# Side-chain changes in a nanobody against a Streptomyces DUF317 domain-containing protein

Target sequence: MSTMTAQMSSDGGPWRLYVVLYGETEWPTFRWELPGPVPTGAERRAVLDLLGYEVAPGAAWSWSEDSRDPDDDATATILIAAVGVRPISEGR

Starting nanobody, numbered sequentially along the chain: QVQLQESGGGLVQAGGSLRLSCAASGIIFRDNTLAWYRQTPGKQRERIAIILKDGKTFYVDSVKGRFTISRDDAKNTMYLQMNSLIPEDTAVYYCNLREYDGDSSTDFWGRGTQVTVSS

Modelled complex:
């Protein structure tokens, strides 16, 4: 069973959400147009659906942070959320 | 029983506009996520626009700026305004309602309405 990871991140600007596809040079990605609050669970589900994915059964969002330059903690904080996802099965 | 009915499809010249409607019976739109999908021959049905119960909208890049999804919960109806149509928009357009029950969801589908864009 192939479970993939979606990530959602911001460095203070607009949020973006993407599905990590190992071995690919382009990943399915959605970008909010403006900076704003953390996207709600409903917004994240809608965006994943547009990309062709859904949260995997039992998966939960996890949060982490990093610096834009990982060797320099004075650089902007990047907030990252991640969740296990799978391609949408047509439910008919 | 739940029924979704699309209307407003047809033949239009490139650059033209159409407005699709979806009316429902047996289920209330107000608390549910609504979407438009489309399908071209030989391809899988693609998600193109989503509107949440609070009115927030999301679009795929291919229609962003040209299509507008909207809802009128008082009339139990949703809409897709399609502007600046191109031949690549030719497809059957489907209305979708997703009903959540805790962690699970159920999708309800309309029968589809044909949109044909001639060059």

All structures and binding outcomes here are predictions from computer models of the complex, not measurements.

## F58H

In the starting design, our first incumbent, F58 of CDR2 packs against target F30, W32, E43, A46 and V47. With F58H, the binder likely ranks far below the incumbent, and no reliable pose emerges. Histidine keeps a ring but is smaller and more polar, probably a poor match for this largely hydrophobic patch.

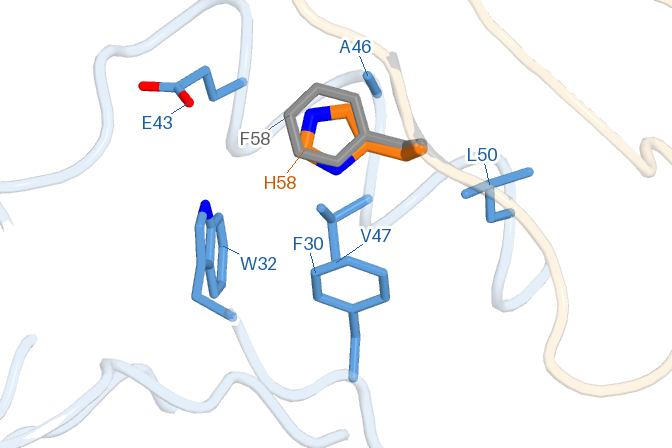
F58H overlaid on the incumbent's pose near target F30, W32 and V47, with the old side chain gray, the new one orange and target residues blue. Throughout, dashed lines are the polar contacts of just the one model drawn; the description keeps to bonds found in a majority of the models.

## L52F/F58Y

This mutant enlarges both F58 and another CDR2 residue, L52, which rests on target A42 and E43. The predicted interaction is greatly weakened, leaving the binder's placement uncertain. A bulkier ring at 52 or an added hydroxyl at 58 may crowd the target helix, but their effects cannot be separated.

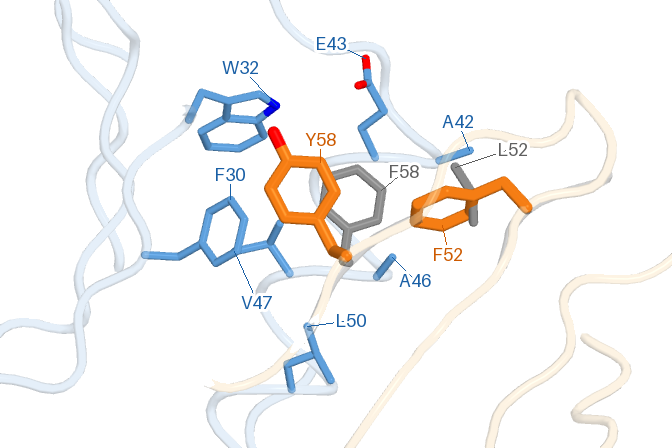
L52F/F58Y overlaid on the incumbent's pose near target F30, W32, A42 and E43.

## F29S/Y100D/D101E/D107E

In CDR3, Y100 packs against target R45 and D107 grazes target R92, while binder F29 (CDR1) and D101 make no lasting contact. With these changes applied, predicted binding is reduced.

D100 forms a salt bridge with R45, and E107 forms one with R92. Binder Y37 also hydrogen-bonds to R92, but binder R47 now lies near that like charge. Exposed salt bridges often gain little over contact with water, and these may not repay the repulsion and the lost tyrosine packing.

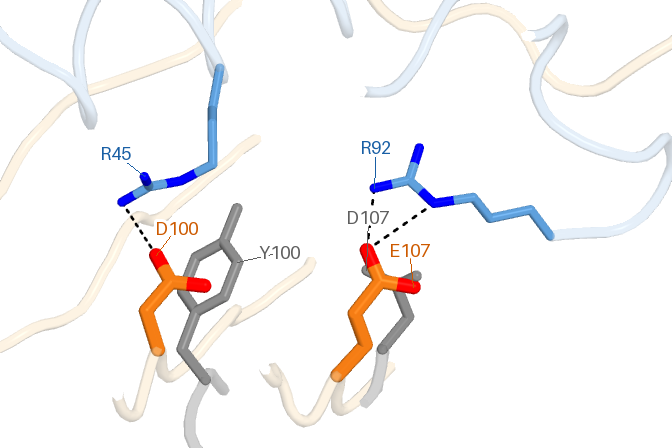
Y100D and D107E with target R45 and R92.

## F58L/Y59F

Here leucine replaces F58, and neighboring Y59, which only brushes target F30 and L50, loses its hydroxyl. Benchmarked against the incumbent, the mutant ranks far lower for predicted binding and has no convincing pose. Hydrophobicity alone may not suffice at 58, where a flat ring could matter, although Y59F may contribute.

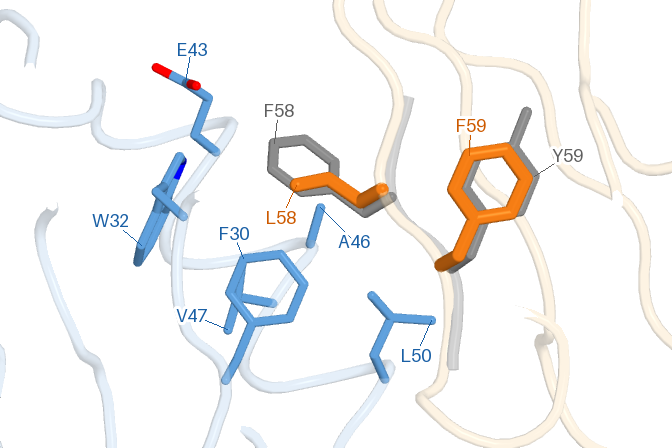
F58L/Y59F with target F30, W32, V47 and L50.

## K56Y

K56 in CDR2 packs against target E43 and forms a salt bridge with it. If you make K56Y, predicted binding drops sharply and the model cannot settle on a pose. Tyrosine offers neither a positive charge nor a slender, flexible chain, so this lone change suggests that the pairing with E43 helps anchor the binder.

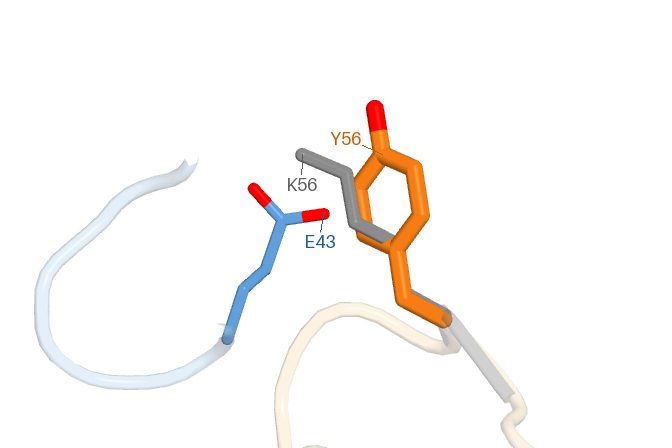
K56Y overlaid on the incumbent's pose beside target E43.

## L52I/D101E/S105V/D107R

Binder L52 lies against target A42 and E43. In CDR3, D101 and S105 have no stable partners, and D107 barely reaches target R92. Once these changes are introduced, the nanobody becomes a tighter binder in the model, and this mutant takes over as incumbent.

I52 keeps the leucine's contacts, E101 stays free, and V105 skims target E54. R107 forms a salt bridge with target D49 and packs on I88, while binder R47 trades its packing on D49 for target G52. Reversing the charge at 107 near acidic D49 is a plausible cause, though no mutant isolates it.

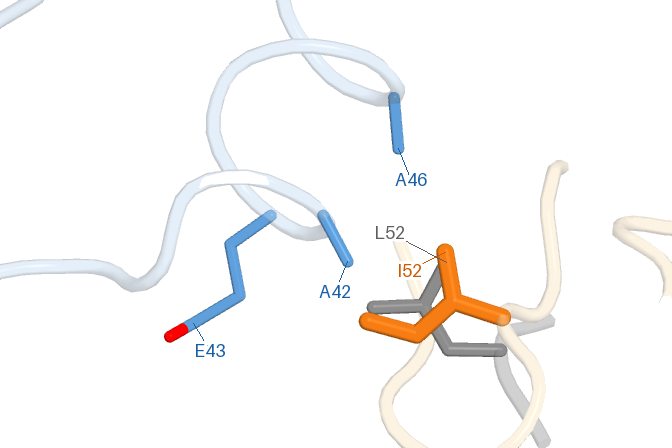
L52I with target A42, E43 and A46.

## F58A/R107A

These changes trim away F58's ring, which covers the patch around target W32, and R107's reach to target D49 and I88. With both alanines, the binder likely ranks far below the incumbent, and its pose is unresolved. A methyl group can replace neither broad packing nor a salt bridge, so either loss could matter.

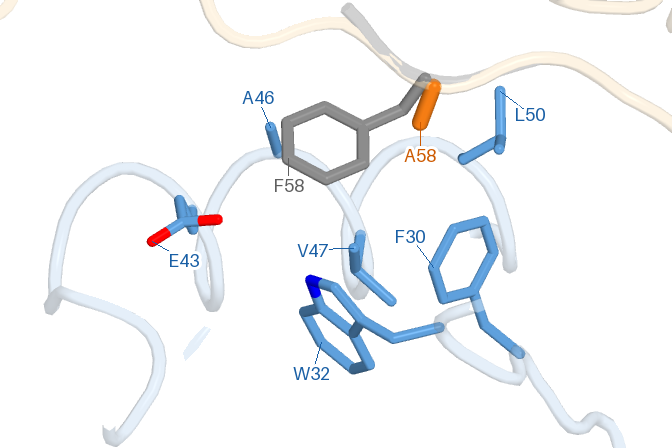
F58A overlaid on the incumbent's pose near target F30, W32 and V47.

## I50L/Y59L/Y100K/D103F

I50 in CDR2 packs on target A46, D49 and L50, and Y59 lightly touches F30 and L50. In CDR3, Y100 rests on target R45 and D103 hydrogen-bonds to the backbone of target G58. In this mutant, the modelled interaction is much weaker, with no dependable pose. K100 would put a positive charge beside R45, and F103 cannot keep the side-chain hydrogen bond. The leucines may also fit poorly.

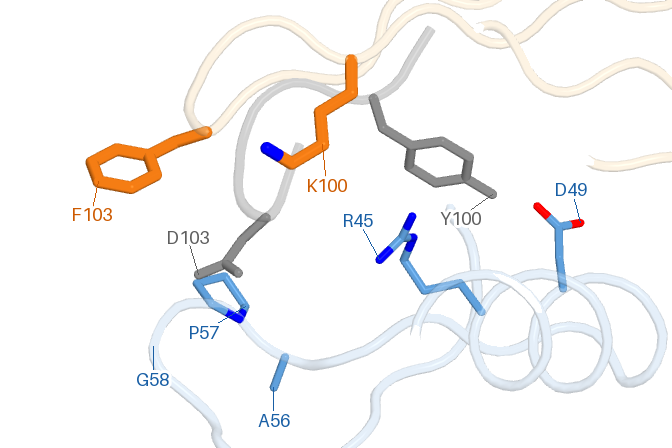
Y100K and D103F overlaid on the incumbent's pose near target R45, D49 and G58.

## I50N/K56Y/F58R/R98G

Binder I50 and F58 pack against the target helix, while K56 and CDR3's R98 form salt bridges with its E43 and D49, respectively. With all four replaced, predicted binding is severely reduced and no clear pose remains. Polar groups replace hydrophobic ones and both bridging charges vanish. K56Y was already damaging alone, so little can be inferred about the others.

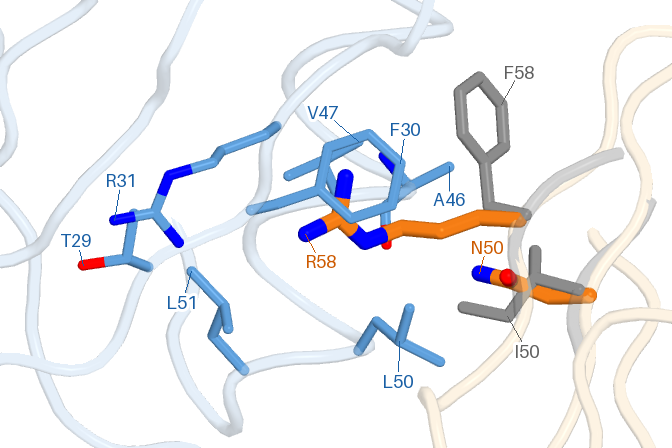
F58R and I50N overlaid on the incumbent's pose near target F30, A46, V47 and L50.

## R98K

Binder R98 both packs against target D49 and pairs with its charge. Benchmarked against the incumbent, R98K ranks higher for predicted binding and is carried forward.

K98 preserves both interactions. Binder Y37 gains a hydrogen bond to D49, and binder D103 gains a salt bridge with target R45 and packing on V55. Lysine's smaller charged tip may leave room for neighbors to settle against the target.

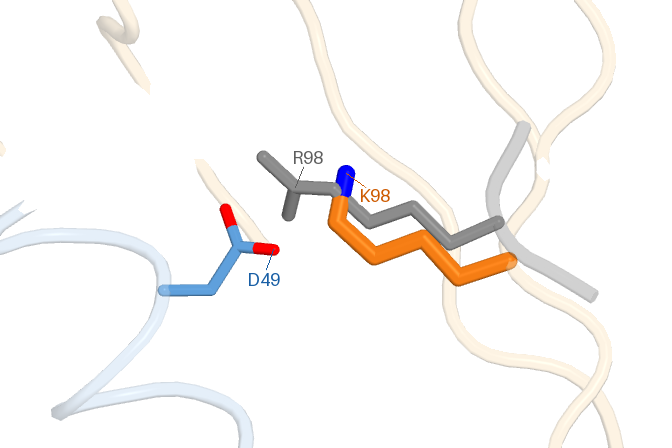
R98K with target D49.

## I50S/K56E

Binder I50 covers target A46, D49 and L50, and K56 pairs with target E43. If you make I50S/K56E, computed binding falls steeply and the placement becomes unreliable. Serine presumably leaves a gap against the helix, while glutamate would face a like charge at E43.

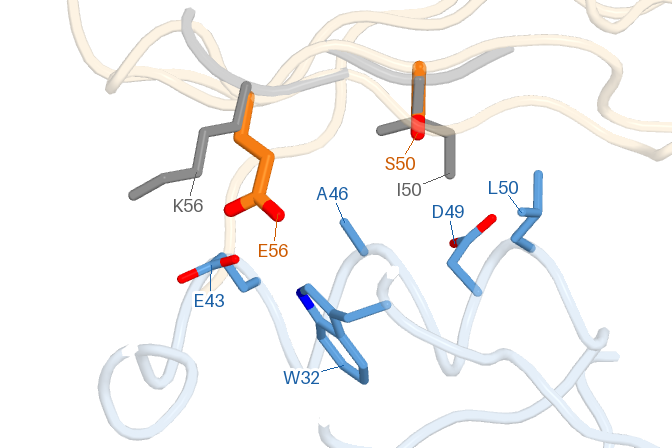
I50S/K56E overlaid on the incumbent's pose near target E43, A46, D49 and L50.

## Y59H/R107Y

In the current incumbent, Y59 just reaches target L50, and R107 forms salt bridges with target D49 and E54. Once Y59H/R107Y is introduced, the nanobody is predicted to bind more tightly, making this the new incumbent.

H59 remains peripheral, brushing F30 and L50. Y107 hydrogen-bonds to D49 and packs on target R92, as binder W109 now also does. Binder D103 gives up R45 and V55 and returns to the backbone of target G58. Tyrosine may suit 107 because it serves both an acid and an arginine, though Y59H could share the credit.

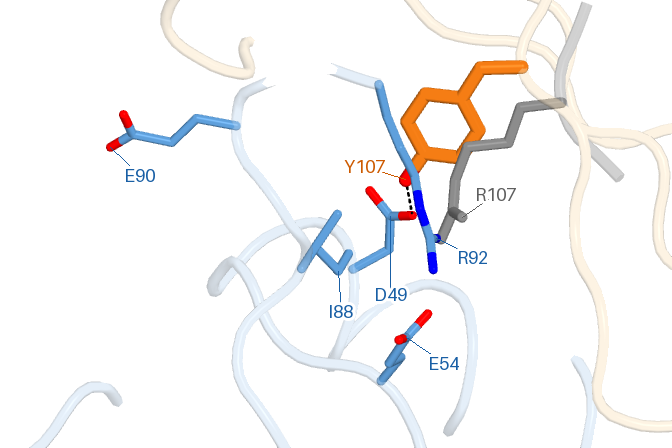
R107Y with target D49, E54 and R92.

## I50V/K56H/Y100F/Y107D

Binder I50 packs around target A46, K56 pairs with E43, Y100 lies on R45, and Y107 links D49 and R92. With these changes, the binder likely ranks far below the incumbent, and the model finds no trustworthy pose. Valine is shorter than isoleucine, histidine is mostly uncharged, and D107 could repel D49. Any of these could mask the effect of the milder Y100F.

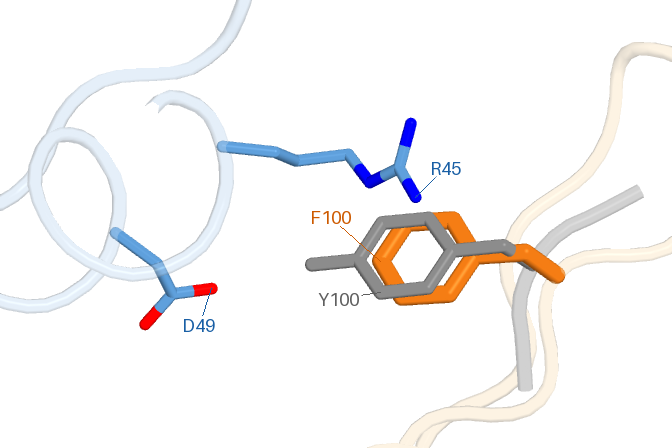
Y100F overlaid on the incumbent's pose near target R45 and D49.

## I52H/F58K/Y100E/Y107N

Binder I52 sits on target A42 and E43, F58 on the patch around W32, Y100 on R45, and Y107 on D49 and R92. In this mutant, the predicted interaction is drastically weakened and the binding geometry is undefined. Each change swaps a packing side chain for a more polar one, so the loss probably has several sources.

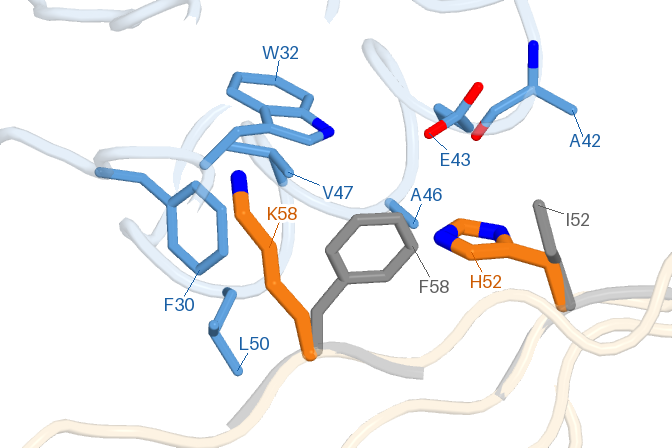
I52H and F58K overlaid on the incumbent's pose near target F30, W32, A42 and E43.

## I50T

This mutant changes only I50, which contacts target A46, D49 and L50. With I50T applied, binding is expected to be greatly reduced.

T50 retains only A46, the pose shifts, and binder Y107 and W109 lose their packing on target R92. Threonine branches like isoleucine but is shorter and polar. I50 therefore seems to seat the binder, supporting contacts well beyond its own.

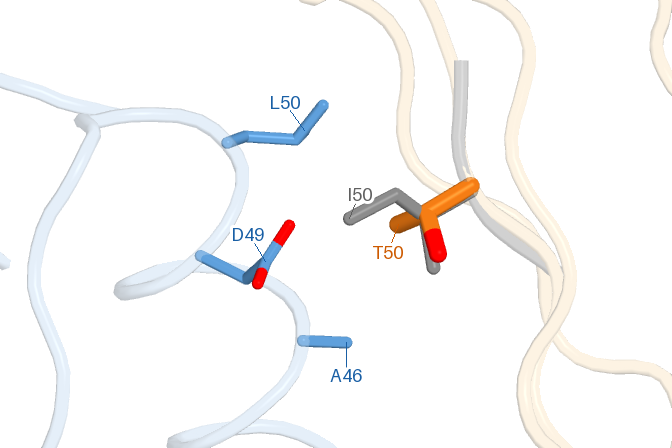
I50T with target A46, D49 and L50.

## K56R/H59W/D103L/Y107K

Binder K56 pairs with target E43, H59 grazes F30 and L50, D103 hydrogen-bonds to G58, and Y107 engages D49 and R92. Benchmarked against the incumbent, this mutant ranks far lower for predicted binding.

R56 keeps the E43 salt bridge, but W59, L103 and K107 make only glancing contacts, and binder W109 leaves R92. New salt bridges from binder R47 to target E90 and binder K64 to target E33 evidently do not compensate. The lost CDR3 hydrogen bonds and aromatic packing are the likeliest explanation.

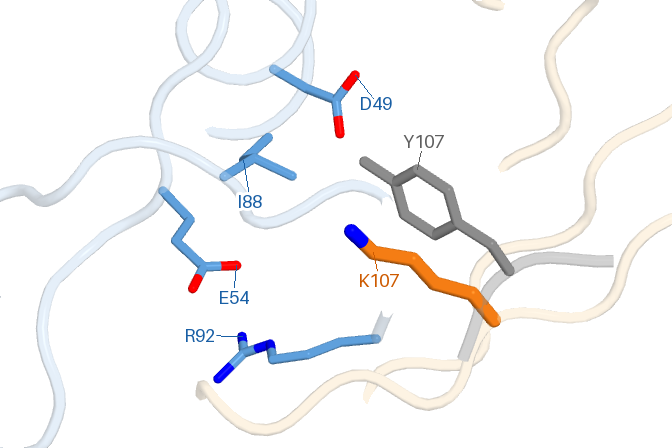
Y107K with target D49, E54, I88 and R92.

## The final design

The best design is the incumbent established by Y59H/R107Y. It carries L52I/Y59H/R98K/D101E/S105V/D107Y relative to the start, is predicted to bind far better, and has a confidently modelled interface.

Final sequence: QVQLQESGGGLVQAGGSLRLSCAASGIIFRDNTLAWYRQTPGKQRERIAIIIKDGKTFHVDSVKGRFTISRDDAKNTMYLQMNSLIPEDTAVYYCNLKEYEGDSVTYFWGRGTQVTVSS

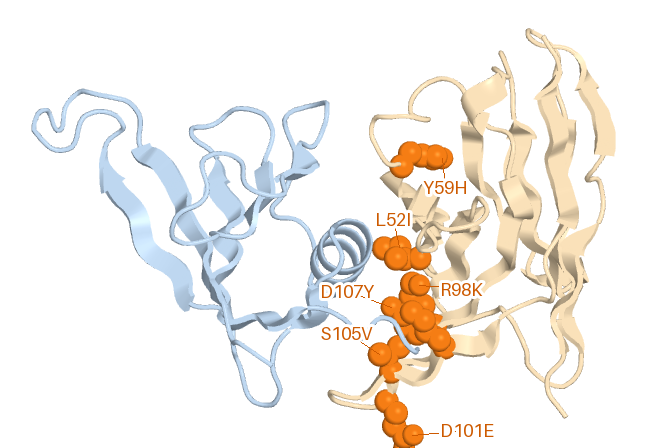
The final complex, with the target pale blue, the binder pale orange and the changed side chains as orange spheres.

## What this target wants

The predictions favor close hydrophobic packing by CDR2 along the target helix from A42 to L50. Binder F58 covers target F30, W32 and V47, I50 sits on A46 and L50, and I52 meets A42 and E43. Every mutant altering 50 or 58 fares far worse, although only I50T and F58H are tested alone.

Around this core, the models favor positive charges facing the helix's acids: binder K56 at target E43, and R47 and K98 at D49, with lysine preferred to arginine at 98. The best design also lays binder Y100 on target R45 and Y107 and W109 on R92, while Y107 hydrogen-bonds to D49 and D103 to the G58 backbone.

The predictions argue against smaller or more polar residues at 50 and 58, removing the positive charge at 56, and giving up aromatic packing merely to add salt bridges.